The target is a bacterial acyl carrier protein.

Target sequence (residues named without a prefix): MTRPVVTREDIFAVVKKNIATVIEGAEGLEVTETASMKDFGADSLEMVEVVSRSMKELRIKIPRTELSTVSNLKELVDIFEHFAAAA

Starting antibody Fv (heavy chain H: and light chain L:, each numbered sequentially): VH: QVQLQQSGAELVRPGTSVKMSCKAAGYTFTDYLIGWIKQRPGHGLEWIGDINPKRGRTNYNEKFKVKATLTADTSSVTAYMQLSSLTSEDSAIYYCTRTDDYGYDYWGQGTLVTVSA VL: DIVMTQSPSSLAMSVGQKVTLSCKSSQSLILSYDDKSYLAWYQQKPGQSPKMLVYFASNRFSGVPDRFIGSGSGTDFTLTISSVQAEDLADYFCQQALASPWTFGAGTKLELK

Every structure and every change in binding described here is a computed prediction, not a measurement.

## Mutant 1: positions in both chains

The combination of H:N52→Y, L:Y33→R, L:L98→I and L:S100→A appears highly detrimental to predicted binding. In the starting design, L:Y33 lies against target M55, K56 and K61, and its backbone hydrogen-bonds to S52. L:L98 rests on V48 and makes a backbone hydrogen bond to R64, the backbone of L:S100 bonds to S44, and H:N52 only grazes T69.

The mutant cannot be placed reliably on the target, so its new contacts are unknown, and no single mutation can be blamed. The starting design remains the current lead.

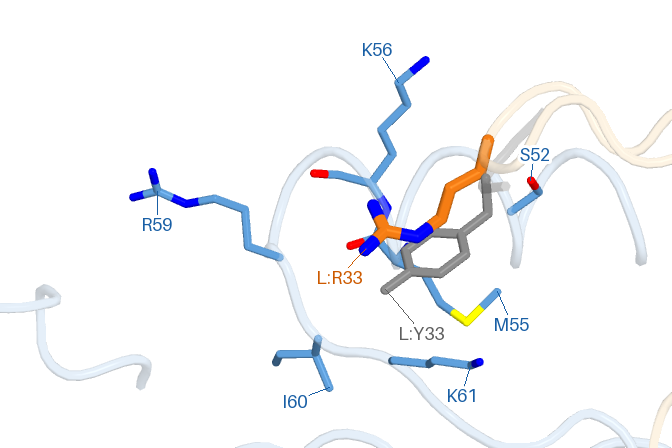
L:Y33→R overlaid on the earlier pose near S52, M55, K56 and K61, with the old side chain gray, the new one orange and target residues blue. These views use one predicted model apiece and draw its polar contacts as dashes; the text follows the consensus of the predictions, so the two can differ.

## Mutant 2: lysine at L:33

With L:Y33→K alone, predicted binding gets much worse, and no dependable pose emerges. A tyrosine ring offers a broad surface to M55 and to the hydrocarbon stems of K56 and K61. Lysine, like the arginine in mutant 1, replaces that ring with a flexible chain and brings a positive charge toward the target's lysines. Lost packing and charge repulsion may both contribute.

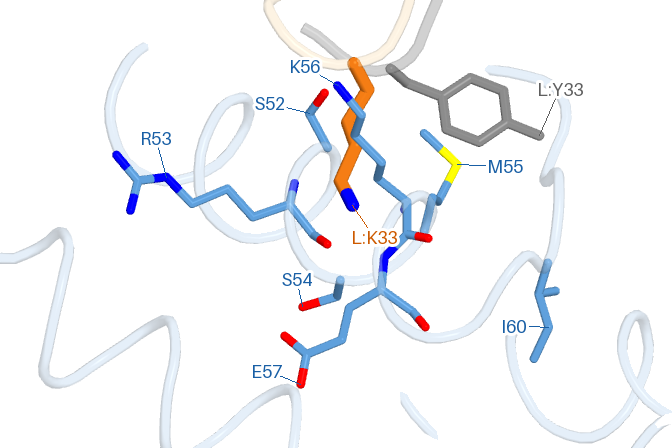
L:Y33→K superimposed on the earlier pose, beside target S52, M55 and K56.

## Mutant 3: serine at H:31

The H:D31→S mutant is predicted to bind less tightly than the current lead. This CDR-H1 aspartate has no persistent contact with the target, and the mutant's placement is uncertain, so contacts do not explain the loss.

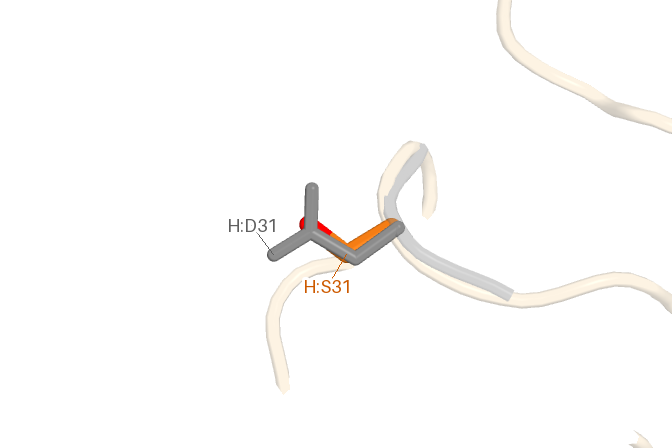
H:D31→S overlaid on the earlier pose, with no target residue near enough to show.

## Mutant 4: glutamine at H:57

After H:R57→Q, the modelled interface is plausibly less stable. The arginine, in CDR-H2, lies against target T69, hydrogen-bonds to its backbone and forms a salt bridge with E75. Neutral glutamine cannot form that bridge, which may be costly when nothing else changes to compensate. The mutant's pose is too uncertain to show what glutamine does instead.

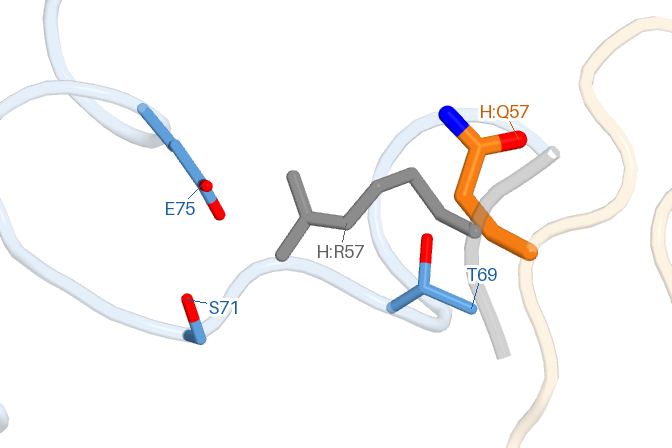
H:R57→Q with target T69, S71 and E75.

## Mutant 5: glutamine at H:33

The predicted consequence of H:L33→Q for complex formation is a large loss. In the current lead, this CDR-H1 leucine sits against target T65; the mutant has no trustworthy pose. Glutamine is similar in size, but its amide needs hydrogen-bond partners when shielded from water, so a nonpolar side chain probably suits this spot better.

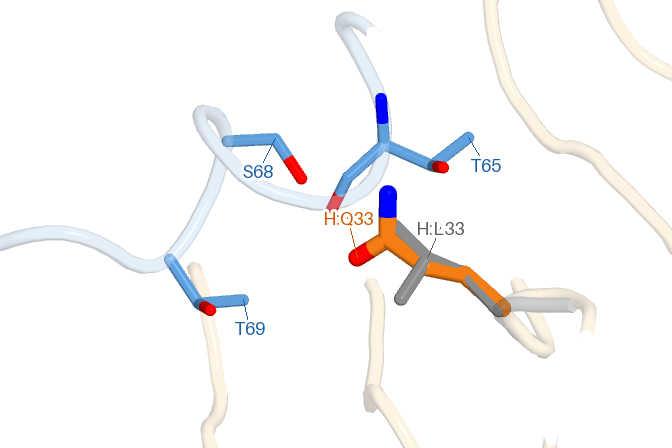
H:L33→Q laid over the earlier pose, near target T65, S68 and T69.

## Mutant 6: threonine at L:32

With L:S32→T, predicted engagement of the target strengthens. The CDR-L1 serine hydrogen-bonds to target S52 through both backbone and side chain. Threonine keeps the backbone bond, while its hydroxyl bonds to E49, about a turn away on the same helix. Elsewhere, H:L33 gains contact with S68.

A carboxylate is a strong hydrogen-bond acceptor, so reaching E49 may account for part of the gain. This mutant becomes the current lead.

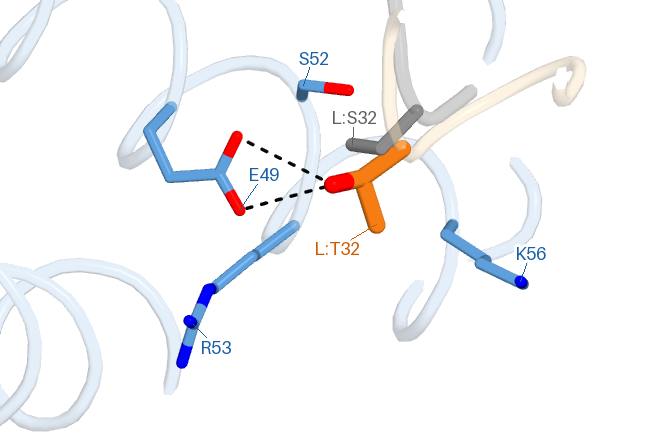
L:S32→T beside target E49, S52, R53 and K56.

## Mutant 7: CDR-L1 and CDR-L3 together

Together, L:L31→F, L:T32→S, L:D35→P and L:L98→M appear very harmful to computed binding. In the current lead, L:L31 rests on target S52, L:T32 bonds to E49 and S52, L:D35 brushes K56, and L:L98 lies against L45 and V48.

The mutant yields no reliable arrangement to compare. It undoes the previous gain, and proline could distort CDR-L1 by restricting its backbone, but the individual effects cannot be separated. The set is dropped.

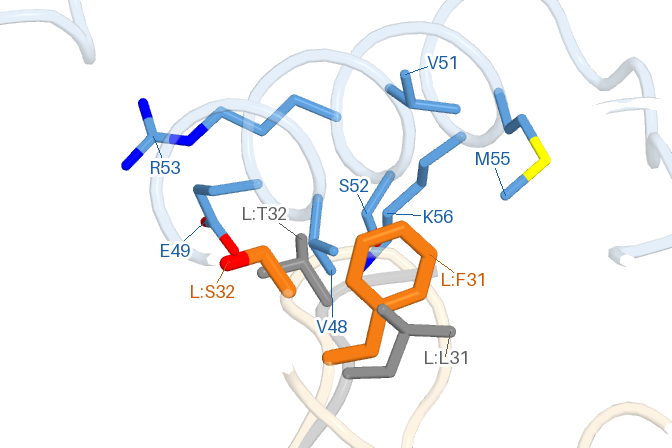
L:L31→F and L:T32→S overlaid on the earlier pose, near target V48, E49, S52 and K56.

## Mutant 8: serine at H:52

When it comes to H:N52→S, predicted binding gets far worse. Although marginal in the starting design, this CDR-H2 asparagine hydrogen-bonds to target S68 and the backbone of T65 in the current lead. Its amide can donate and accept through separate atoms, and the shorter serine probably cannot span the same partners. The mutant's own contacts are unresolved.

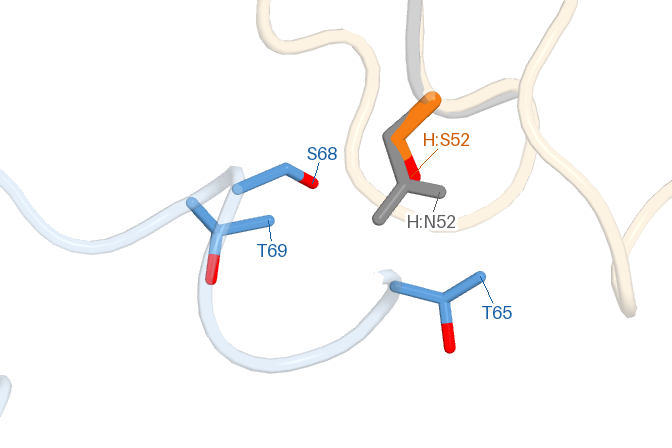
H:N52→S superimposed on the earlier pose, with target T65, S68 and T69.

## Mutant 9: heavy and light loops together

The mutant carrying H:R57→S, H:T99→V, L:T32→S and L:S100→P is expected to bind more tightly than the current lead. H:S57 gives up the salt bridge to target E75 but hydrogen-bonds to T69, so the bridge is dispensable in this setting. H:V99 lightly touches T65, where threonine had no lasting contact. The restored L:S32 now bonds to both E49 and S52, and through its backbone to K56. L:P100 loses the serine's side-chain bond to S44 but keeps the backbone bond, and its ring may stiffen CDR-L3.

Other residues adjust. H:N59 gains a bond to the backbone of S68, and H:D101 settles against P63. Meanwhile, H:L33 and H:N52 lose their respective packing and hydrogen bond with S68, and H:R55 no longer rests on T69. The credit belongs to the whole set, which is carried forward as the current lead.

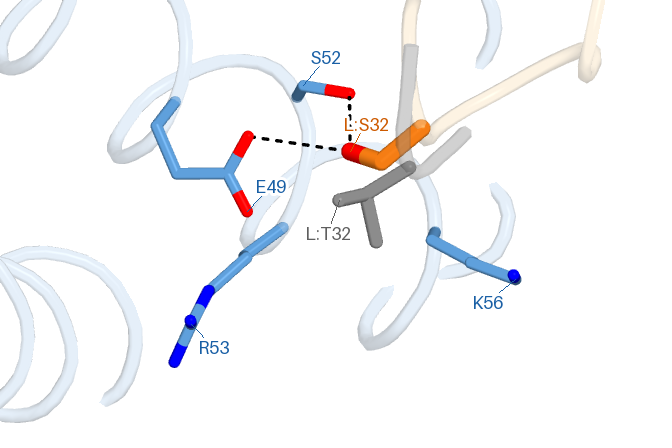
L:T32→S with target E49, S52, R53 and K56.

## Mutant 10: arginine at H:104

The computed interface after H:Y104→R is plausibly more stable. Neither residue at this CDR-H3 position makes steady contact with the target, although L:L31 gains packing against target R64. The effect may be indirect, perhaps through loop shape or the pairing of the chains, but the contacts do not establish a cause. The mutation joins the current lead.

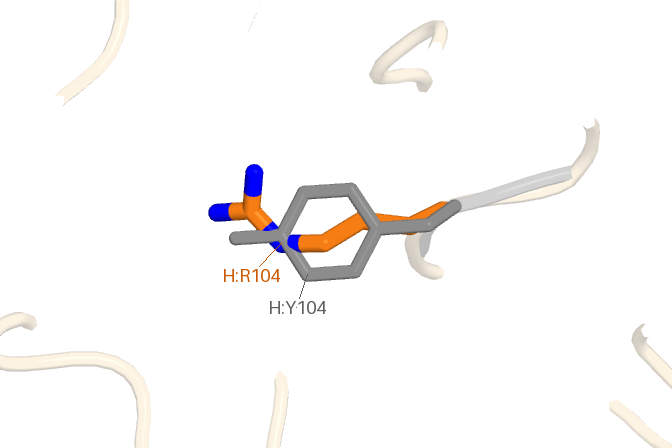
H:Y104→R, with no target residue close enough to draw.

## Mutant 11: phenylalanine at L:31

For predicted complex formation, L:L31→F makes essentially no difference. Leucine lies against target S52 and R64; phenylalanine keeps both contacts and also reaches V48. The site seems to accommodate a larger hydrophobic group without rewarding it. This suggests that phenylalanine alone does not explain mutant 7, though the background differs. The current lead keeps leucine.

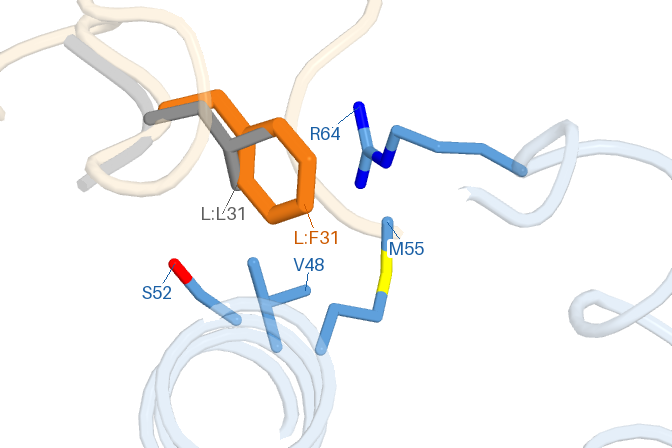
L:L31→F among target V48, S52, M55 and R64.

## Mutant 12: glutamine at L:99

With L:A99→Q, modelled engagement of the target weakens sharply. The CDR-L3 alanine nestles against target S44 and L45. Glutamine retains those contacts and adds a hydrogen bond to the L45 backbone, while L:L31 loses its contact with R64. Fitting the longer side chain may displace the neighbouring loops, at a cost the new bond does not repay. Alanine stays.

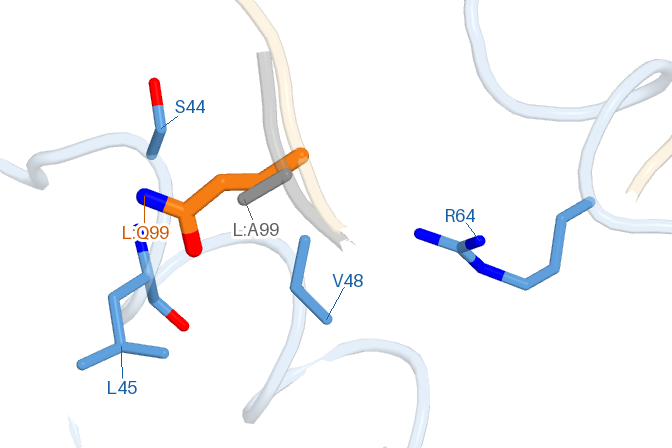
L:A99→Q near target S44, L45, V48 and R64.

## Mutant 13: glutamate at L:35

L:D35→E appears inconsequential for predicted binding. In the current lead, this CDR-L1 aspartate makes no sustained target contact, and the longer glutamate only just reaches K56. A glancing approach between opposite charges probably adds little at the watery edge of an interface. The mutation is not kept.

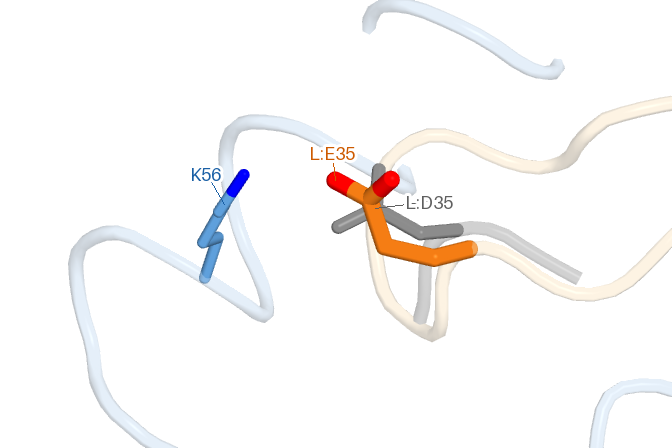
L:D35→E and target K56.

## Mutant 14: isoleucine at L:31

In the case of L:L31→I, computed binding gets worse. Isoleucine touches target V48 in place of S52 and R64. Its neighbours also suffer: L:S32 loses its bonds to S52 and K56, and L:Y33 loses its backbone bond to S52.

Unlike leucine and phenylalanine, isoleucine branches at the β-carbon. Bulk so near the backbone may shift CDR-L1 out of register with the target helix. Leucine is retained.

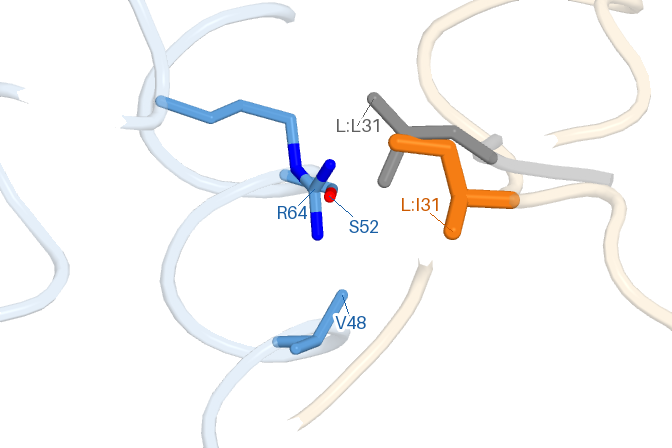
L:L31→I beside target V48, S52 and R64.

## Mutant 15: threonine at H:101

The H:D101→T mutant is predicted to bind far less tightly than the current lead. The CDR-H3 aspartate fits against target P63 and R64 and hydrogen-bonds to the backbones of R64 and T65. Threonine retains only the packing against R64.

R64 and T65 begin a helix, where backbone NH groups typically lack partners. The carboxylate probably caps this helix end, a role that a shorter, neutral side chain fills poorly. Aspartate stays.

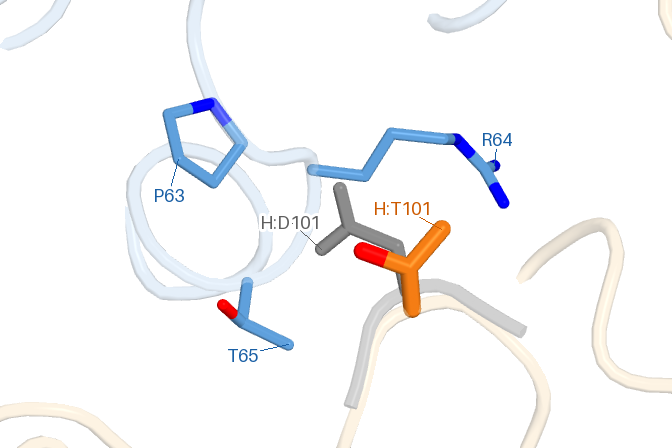
H:D101→T with target P63, R64 and T65.

## The final design

The best design is mutant 10, which has a confidently modelled interface and is predicted to bind far better than the start. It carries H:R57→S, H:T99→V, H:Y104→R and L:S100→P, with L:32 back at its original serine.

Final sequence: VH: QVQLQQSGAELVRPGTSVKMSCKAAGYTFTDYLIGWIKQRPGHGLEWIGDINPKRGSTNYNEKFKVKATLTADTSSVTAYMQLSSLTSEDSAIYYCTRVDDYGRDYWGQGTLVTVSA VL: DIVMTQSPSSLAMSVGQKVTLSCKSSQSLILSYDDKSYLAWYQQKPGQSPKMLVYFASNRFSGVPDRFIGSGSGTDFTLTISSVQAEDLADYFCQQALAPPWTFGAGTKLELK

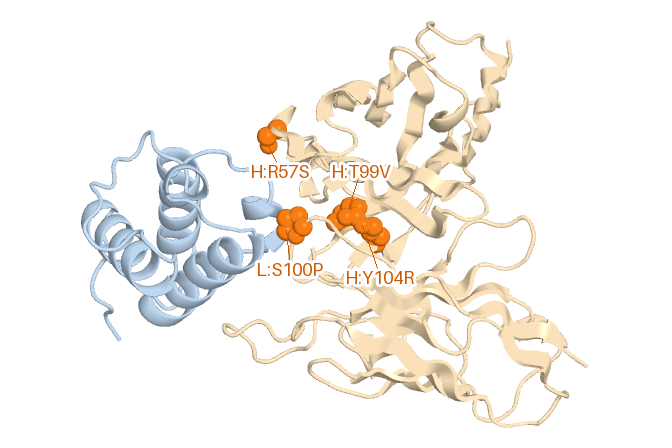
The final complex, with the target pale blue, the binder pale orange and side chains that differ from the start as orange spheres.

## What the predictions favor

On the heavy chain, the predictions favor aspartate at H:101 to meet the backbone of target R64 and T65, a nonpolar leucine at H:33 against T65, and asparagine at H:52. H:K54 and H:R55 supply positive charges to E66, although neither is tested by mutation.

On the light chain, they favor leucine or phenylalanine at L:31, a small hydroxyl side chain at L:32 that reaches E49, and tyrosine at L:33 against M55, K56 and K61. A small residue suits L:99, while the surrounding CDR-L3 backbone bonds to S44 and R64. H:S57, H:V99 and L:P100 are supported only as part of a set, and H:R104 seems to help indirectly.

The predictions argue against positive charge at L:33, β-branching at L:31, bulk at L:99, a polar amide at H:33, serine at H:31 or H:52, and loss of the H:101 carboxylate. An added contact brings no assured gain in predicted binding, especially if it disturbs those already in place.